# Shaping an antibody against a GIY-YIG domain protein

The surface covered by this antibody Fv lies near the N-terminus of its target, a GIY-YIG catalytic domain-containing protein from Actinomycetes. It consists mainly of a short helix and a following loop rich in glycine and proline, which offer small nonpolar patches and exposed backbone. All structures here are generated by a model, and the effects on binding are predicted by scoring them, with nothing measured.

Target sequence: MTPGKLASLAAYAGDWLRNDGPAGPLPFGPKATFSAVKAVYVVCGWSGRVLYVGSTTVGVTTRFAQHARDVRKTIDWTTAYVIPLKDDTPVRAVRRIEGRIGLAMGPERNKALPRITVAR

Starting antibody: VH: QVQLVQSGAEVKKPGASVKVSCKASGYTFTTYSMHWVRQAPGQGLEWMGYILTYSGGTSYHQNFKDRVTMTRDTSISTAYMELSRLRSDDTAVYYCARNRGKYSIIATFDIWGQGTTVTVSS VL: DIVMSQSPSSLSASVGDRVTITCKSSQSLDPDLPGNPVLAWYQQKPGKSPKLLIYWASRRASGVPDRFSGSGSGTDFTLTISSLQPEDFATYYCQQFHDEVTFGQGTKLEIK

The two are predicted to dock like this:
Amino acid sequence: MTPGKLASLAAYAGDWLRNDGPAGPLPFGPKATFSAVKAVYVVCGWSGRVLYVGSTTVGVTTRFAQHARDVRKTIDWTTAYVIPLKDDTPVRAVRRIEGRIGLAMGPERNKALPRITVAR
Amino acid sequence: QVQLVQSGAEVKKPGASVKVSCKASGYTFTTYSMHWVRQAPGQGLEWMGYILTYSGGTSYHQNFKDRVTMTRDTSISTAYMELSRLRSDDTAVYYCARNRGKYSIIATFDIWGQGTTVTVSS
Amino acid sequence: DIVMSQSPSSLSASVGDRVTITCKSSQSLDPDLPGNPVLAWYQQKPGKSPKLLIYWASRRASGVPDRFSGSGSGTDFTLTISSLQPEDFATYYCQQFHDEVTFGQGTKLEIK
């Protein structure tokens, strides 16, 4: 992940991007914290391989803790990049941004890309 | 008041090393990466690299990669830049600069130290 | 490294003038998608540290007067001062952060 690529991912958020901009690399784990209620995030393994793209409307810290409880799924999750969104971002916009970022990061996700009707 | 306060001026001979300190105050030190930028007399700005204050991870410009070491001490909110095997063309003002982006590799510098003059002369 | 070329290298202007400074990059600074180019502008006065003016090509930093504006995309970027004030005489630097950071060589703005 380069600064230019991170900026490209943040551009999908358009005007919904929070003023502090994209963050990362951040350590992933059960104690990982980041102050944002709504966000899209990209999770990488040790080699920098993109493993997962997700979103939250209930807080990044809360969502990362939920993921970390699923040890089989997240045992190799090492670092995260966060695209924080404004608090008033509509849920449909969060899901659309997640889907676009998921497609941009390619097929190396552990799960299929989320559909509009699947919120995670 | 947010500020970065650097160590004082240094005079060195070629072949020596210099270590510049940068003490942060007025903000949470570990939230923002620290960058180092130098400026030779009458010249423009030259980026040297950064340290991620929250993890200690570093990235150096290829021109300095084998001579520079950046460290930090989170207990005293201080970043350090050490440049070894000094040459006369290393004479410059050395700045620490805070990255505006929280926990980010996106580098725009909103707070700068006052600068540390390093003079390398035989 | 992405090379940043500023134009002009120096410029004389009067208070009240509209001033335009350009910066050209050796590679596109646009993201892969339409968005904020990875470009910033700084002001530096003699004997002082640089001051951030503009980030993401067009976003004004906190406390920067609205007479300063940035624009551009791809490889071509401009900083505009709409009505020059006495405190604006300084050297101006563009900066890319698409990859490793590089600065332009500077544009010195002097009073006529």

Numbering is sequential along each chain, without a standard antibody scheme. Binder residues are marked VH or VL, and unmarked residues belong to the target.

At the start, CDR-H3 runs along the target loop from N19 to G24 and reaches the helix at P3, L6 and A7. CDR-H2 meets P25, while VL covers the helix from G4 to Y12. Each variant is built on and compared with the reference, the best design so far.

## 1. VH I105->Y + VL H98->W

This variant is predicted to bind far more weakly. In the reference, VH I105 rests against T2, P3 and L6 and shares a backbone hydrogen bond with G24, while VL H98 bonds similarly to G4. Both swaps add bulk, but the variant has no reliable modelled position, so neither can be singled out.

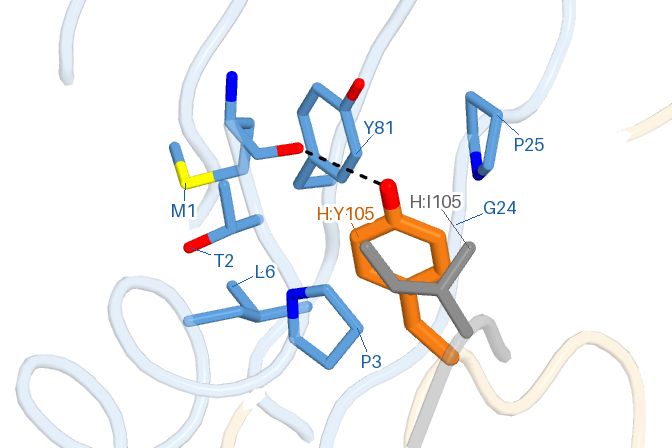
VH I105->Y is shown with the old side chain in gray, the new one in orange and target residues, including T2, P3, L6 and Y81, in blue. Only one of the repeated predictions is pictured each time, with dashes for its possible hydrogen bonds; some don't hold up in repeat predictions, and the text doesn't count them.

## 2. VH Y54->K + VH I105->L

Predicted binding is greatly reduced. Lysine replaces a tyrosine that hydrogen-bonds to the P25 backbone, and leucine shifts the branch point of the side chain facing P3 and L6. Either could spoil the fit, though the new contacts are too uncertain to tell.

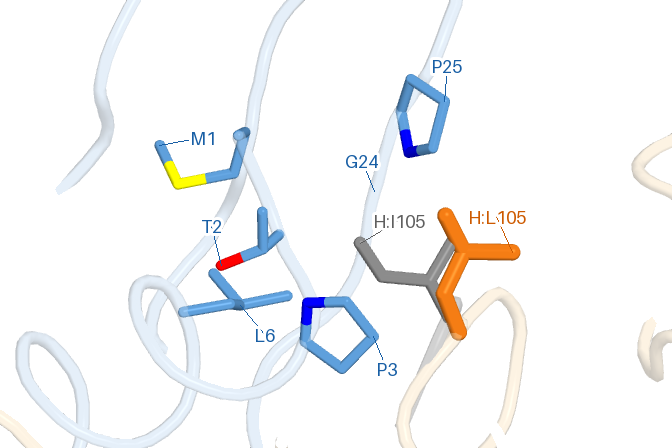
VH I105->L is overlaid on the reference pose near T2, P3, L6 and G24.

## 3. VH S104->K + VL L33->V

The pair scores far below the reference. The short hydroxyl side chain of VH S104 bonds to the P22 backbone, a geometry that a long lysine is unlikely to reproduce. Valine also shortens the side chain that reaches Y12. No dependable arrangement of the complex emerges.

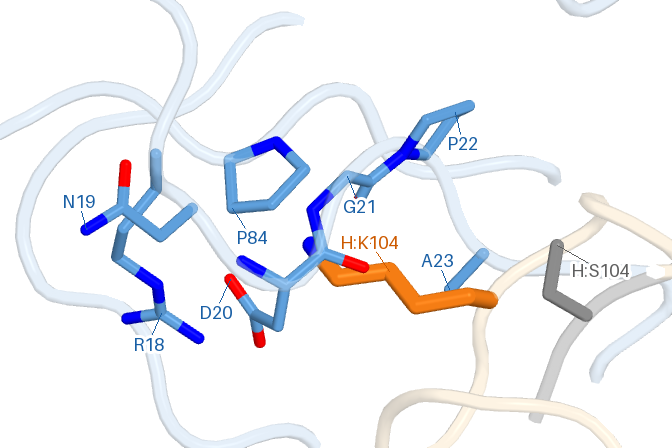
VH S104->K is superimposed on the reference pose beside D20, G21, P22 and A23.

## 4. VH Y103->I + VL P34->Q

These swaps are predicted to be strongly deleterious. VH Y103 lies against L26 and F34 while its backbone pairs with G24, whereas VL P34 only grazes A11. Losing the aromatic ring or the proline's rigidity may matter, but the variant cannot be placed with confidence.

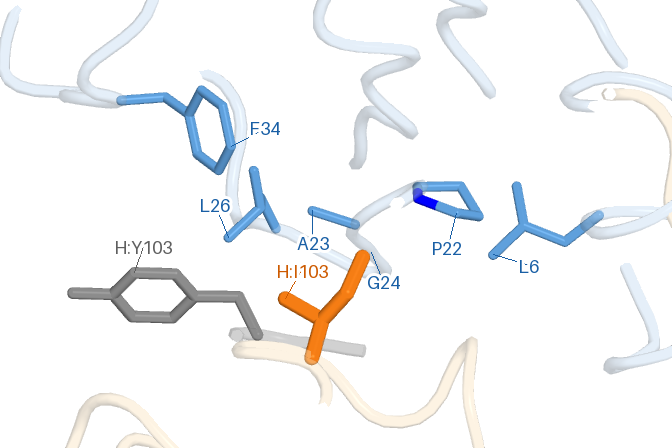
VH Y103->I is laid onto the reference pose near G24, L26 and F34.

## 5. VH S104->L + VL L33->T

This variant is far inferior by the score, and its placement is uncertain. Leucine cannot make the serine's side-chain hydrogen bond to P22, and threonine offers Y12 less nonpolar surface. The same two positions change as in variant 3, so their effects remain entangled.

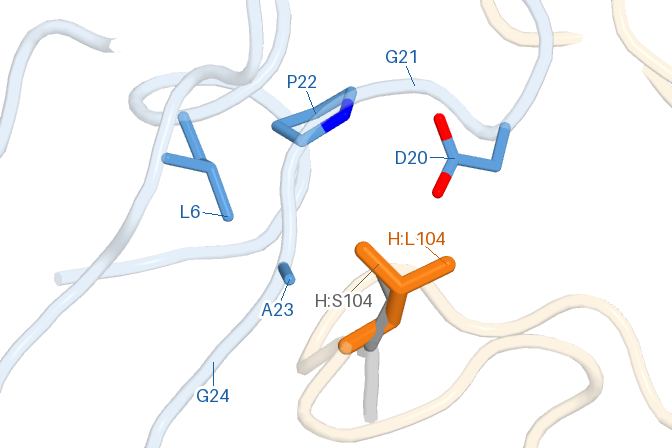
VH S104->L appears beside G21, P22, A23 and G24.

## 6. VH I106->A + VL F97->L

Much weaker binding is predicted. VH I106 bridges helix and loop by touching P3, L6, A7 and P22, so alanine probably leaves a gap. VL F97 only brushes P3 and G4, but without a trustworthy structure its replacement cannot be dismissed.

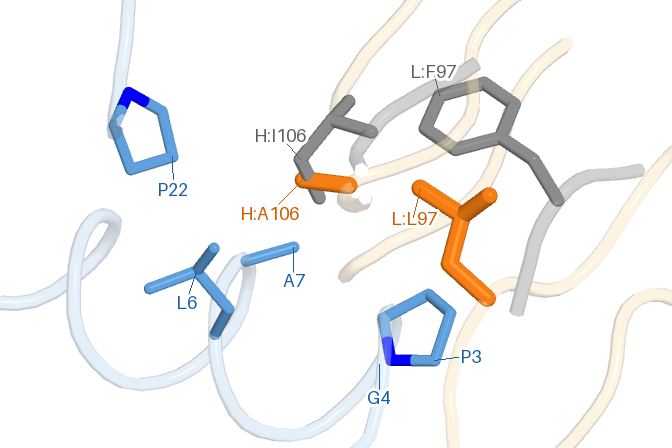
VH I106->A + VL F97->L are drawn with P3, G4, L6, A7 and P22.

## 7. VL P31->G + VL H98->K

Predicted binding is essentially unchanged, and the reference stays. Glycine gives up most of the contact with S8. Lysine loses the packing against G4 but keeps the backbone hydrogen bond, which needs no particular side chain. A new contact between VH Y54 and P27 may offset these losses.

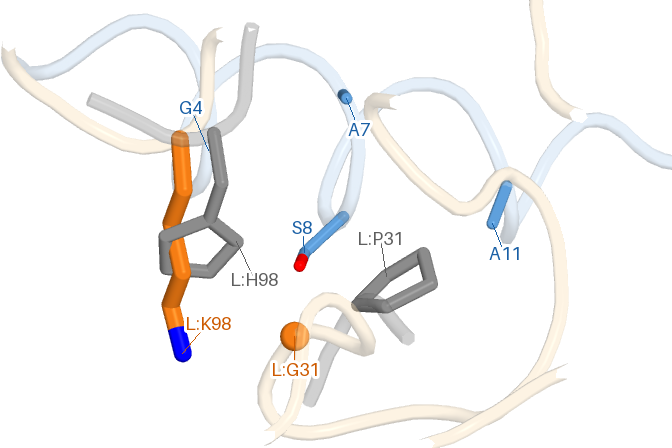
VL P31->G + VL H98->K are shown with G4, A7, S8 and A11.

## 8. VH R100->P + VL V38->L

The variant scores far below the reference and settles into no clear pose. VH R100 donates a hydrogen bond to the N19 backbone, whereas proline has no donor and may distort CDR-H3. VL V38, at the edge of contact with A7, also grows and could share the blame.

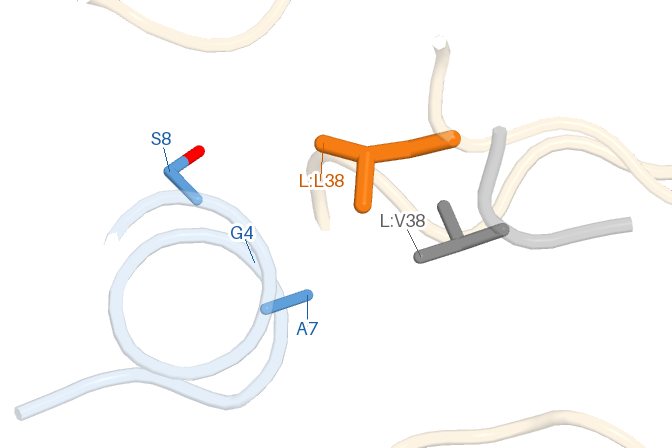
VL V38->L is shown near G4, A7 and S8.

## 9. VL L33->M + VL D99->M

Predicted binding is reduced. Flexible methionines replace the leucine against Y12 and an aspartate that just reaches P3. The modelled complex is too uncertain for its contacts to explain the loss.

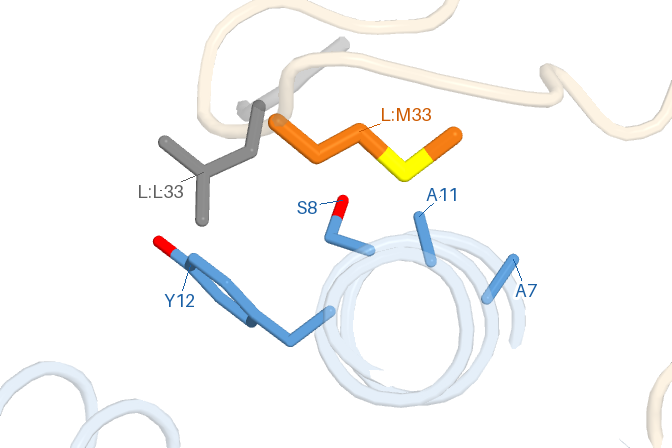
VL L33->M appears with A7, S8, A11 and Y12.

## 10. VL P37->I + VL H98->W

This variant is predicted to bind more tightly and becomes the reference. VL P37 has no consistent target contact, but isoleucine reaches the methyl group of A7. VL W98 preserves both the packing and the backbone bond at G4, and VL L33 gains contact with S8. Fuller coverage of the helix plausibly explains the gain, although the swaps are not separated. Tryptophan, also present in variant 1, is evidently tolerated in this setting.

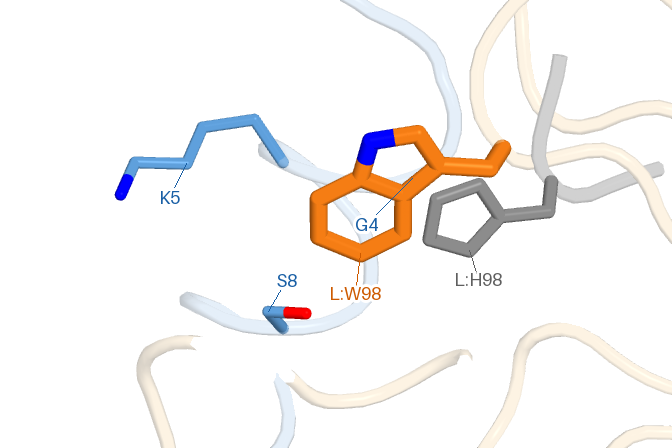
VL H98->W is drawn beside G4, K5 and S8.

## 11. VH F109->Y + VL W98->E

The combination is predicted to be strongly deleterious. Glutamate puts a charge where the indole ring covers G4. VH F109 has no lasting target contact, so any effect of its new hydroxyl may be indirect. The variant's own contacts cannot be read reliably.

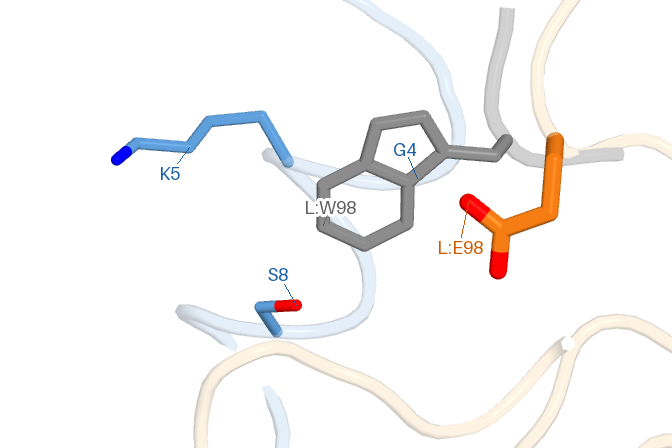
VL W98->E is shown with G4, K5 and S8.

## 12. VL D32->G + VL W98->E

This pair is inferior by the score. VL E98 keeps the backbone bond to G4 but no longer packs there, while VL position 32 makes no stable contact before or after. Elsewhere, VL loses contact with G21, gains it with A11 and trades partners at S8. Both glutamate variants fall behind, suggesting that this position suits a ring better than an acid.

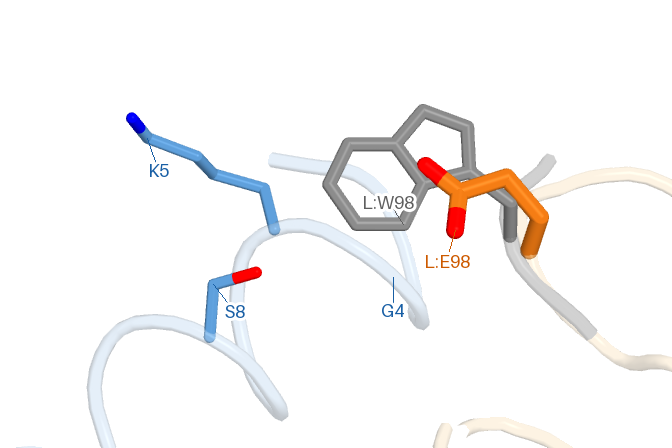
VL W98->E appears next to G4, K5 and S8.

## 13. VH I105->Y + VH I106->V

Predicted binding is sharply reduced. Both isoleucines touch P3 and L6, so enlarging one while trimming the other reshapes the middle of the interface. No convincing pose results, leaving the cause unresolved.

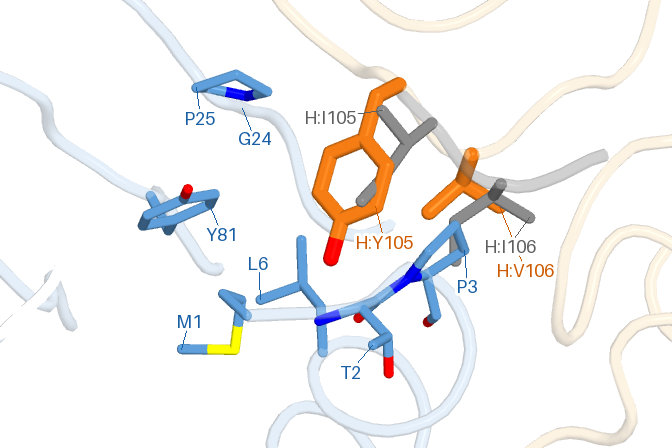
VH I105->Y + VH I106->V are drawn near P3, L6, G24 and Y81.

## 14. VH G101->F + VL D99->T

The variant is predicted to bind more weakly. Phenylalanine gains contact with G21 and threonine with T2, with further gains at P25, S8 and A11. However, VL W56 loses L17 and G21, and VL L33 loses S8. New contacts may come at the expense of better ones, though the balance here is unclear.

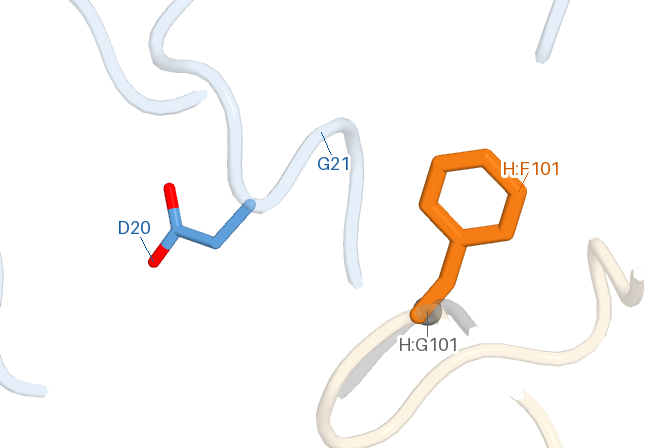
VH G101->F is shown beside D20 and G21.

## 15. VH I106->V + VL G35->L

Predicted binding is improved, and both swaps enter the reference. Valine retains L6, A7 and P22 while releasing P3, and VH K102 now lies against the oppositely charged D20. VL position 35 stays without a regular target contact, though replacing glycine may restrain its loop. The contacts at the swapped positions do not explain the gain.

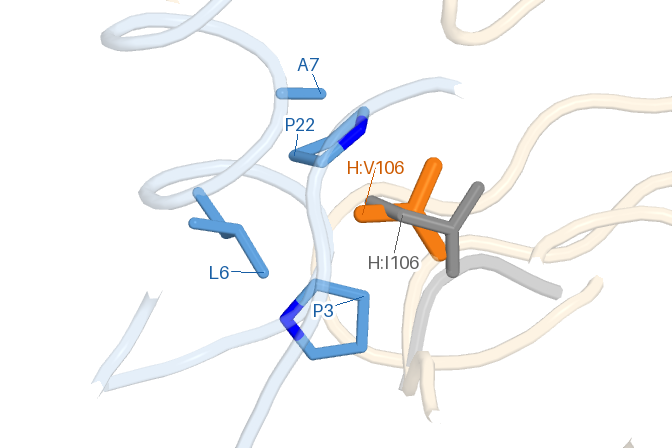
VH I106->V is drawn with P3, L6, A7 and P22.

## 16. VH G101->F + VH I105->Y

This variant scores above the reference and replaces it. Where glycine only skims D20, VH F101 lies against G21 and P22, residues well suited to an aromatic face. VH Y105 keeps the isoleucine's contacts, extends its packing to G24, P25 and Y81, and hydrogen-bonds to the backbone of M1 and T2. VL adds contacts at G4, K5 and A7, although VL W56 loses G21 and VH V106 loses P22.

Both swaps appear earlier in losing variants. This design differs from variant 13 only by VH F101 and VL L35, so one or both seem to help the interface accommodate the tyrosine.

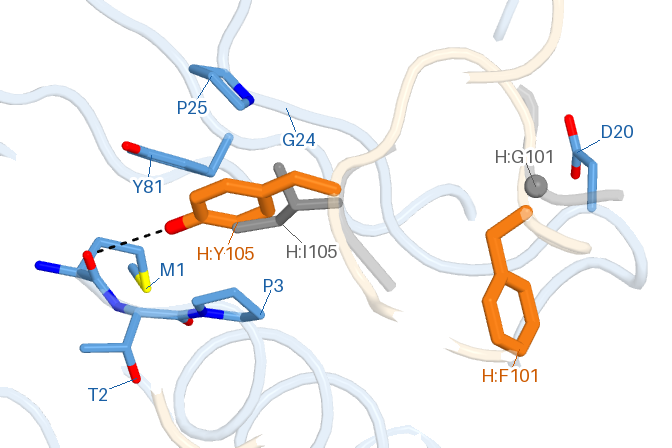
VH G101->F + VH I105->Y are shown with M1, T2, D20, P25 and Y81.

## 17. VH F101->M + VH Y105->V

Far weaker binding is predicted, so the reference stands. Methionine still covers G21 and P22. Valine keeps P3, P25 and the G24 backbone bond, but loses the bonds to M1 and T2 and no longer reaches L6 or Y81. VH R100 also loses a hydrogen bond to N19. The missing tyrosine is the likelier cause, although it is not tested alone.

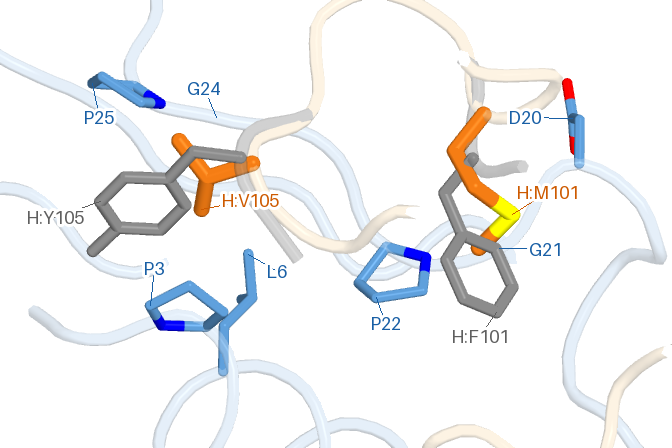
VH F101->M + VH Y105->V appear with P3, G21, P22, G24 and P25.

## What this target wants from a binder

The best design is variant 16, which scores far above the start. It carries VH G101->F + VH I105->Y + VH I106->V + VL G35->L + VL P37->I + VL H98->W.

Final antibody: VH: QVQLVQSGAEVKKPGASVKVSCKASGYTFTTYSMHWVRQAPGQGLEWMGYILTYSGGTSYHQNFKDRVTMTRDTSISTAYMELSRLRSDDTAVYYCARNRFKYSYVATFDIWGQGTTVTVSS VL: DIVMSQSPSSLSASVGDRVTITCKSSQSLDPDLPLNIVLAWYQQKPGKSPKLLIYWASRRASGVPDRFSGSGSGTDFTLTISSLQPEDFATYYCQQFWDEVTFGQGTKLEIK

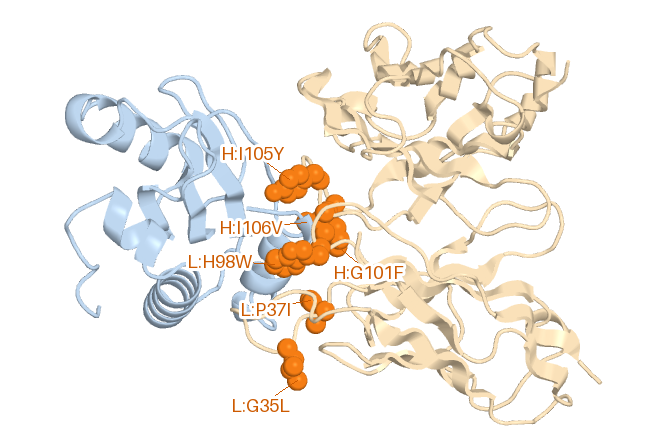
The whole final complex shows the target in pale blue, the binder in pale orange and the side chains changed from the start as orange spheres.

The predictions favor a CDR-H3 that hydrogen-bonds to the target loop's backbone, with VH R100 at N19, a small hydroxyl at VH 104 for P22, and the main chain of VH Y103 and VH Y105 at G24. Around these bonds, they favor an aromatic ring at VH 101 together with tyrosine at VH 105, spanning from the N-terminus to Y81. A branched nonpolar residue at VH 106 meets P3, L6 and A7 in the final model, and VH Y54 holds the P25 backbone.

Along the helix, the predictions favor nonpolar cover. VL F97 and VL W98 lie over G4 and bond to its backbone, VL W56 spans A7, L17 and P22, and VL L33 and VL I37 end up against S8 and A11, respectively.

They disfavor designs with long side chains at VH 104, proline at VH 100, alanine at VH 106, leucine or valine at VH 105, or glutamate at VL 98. Each warning rests on paired swaps, and even the favored aromatic residues score well only in certain combinations.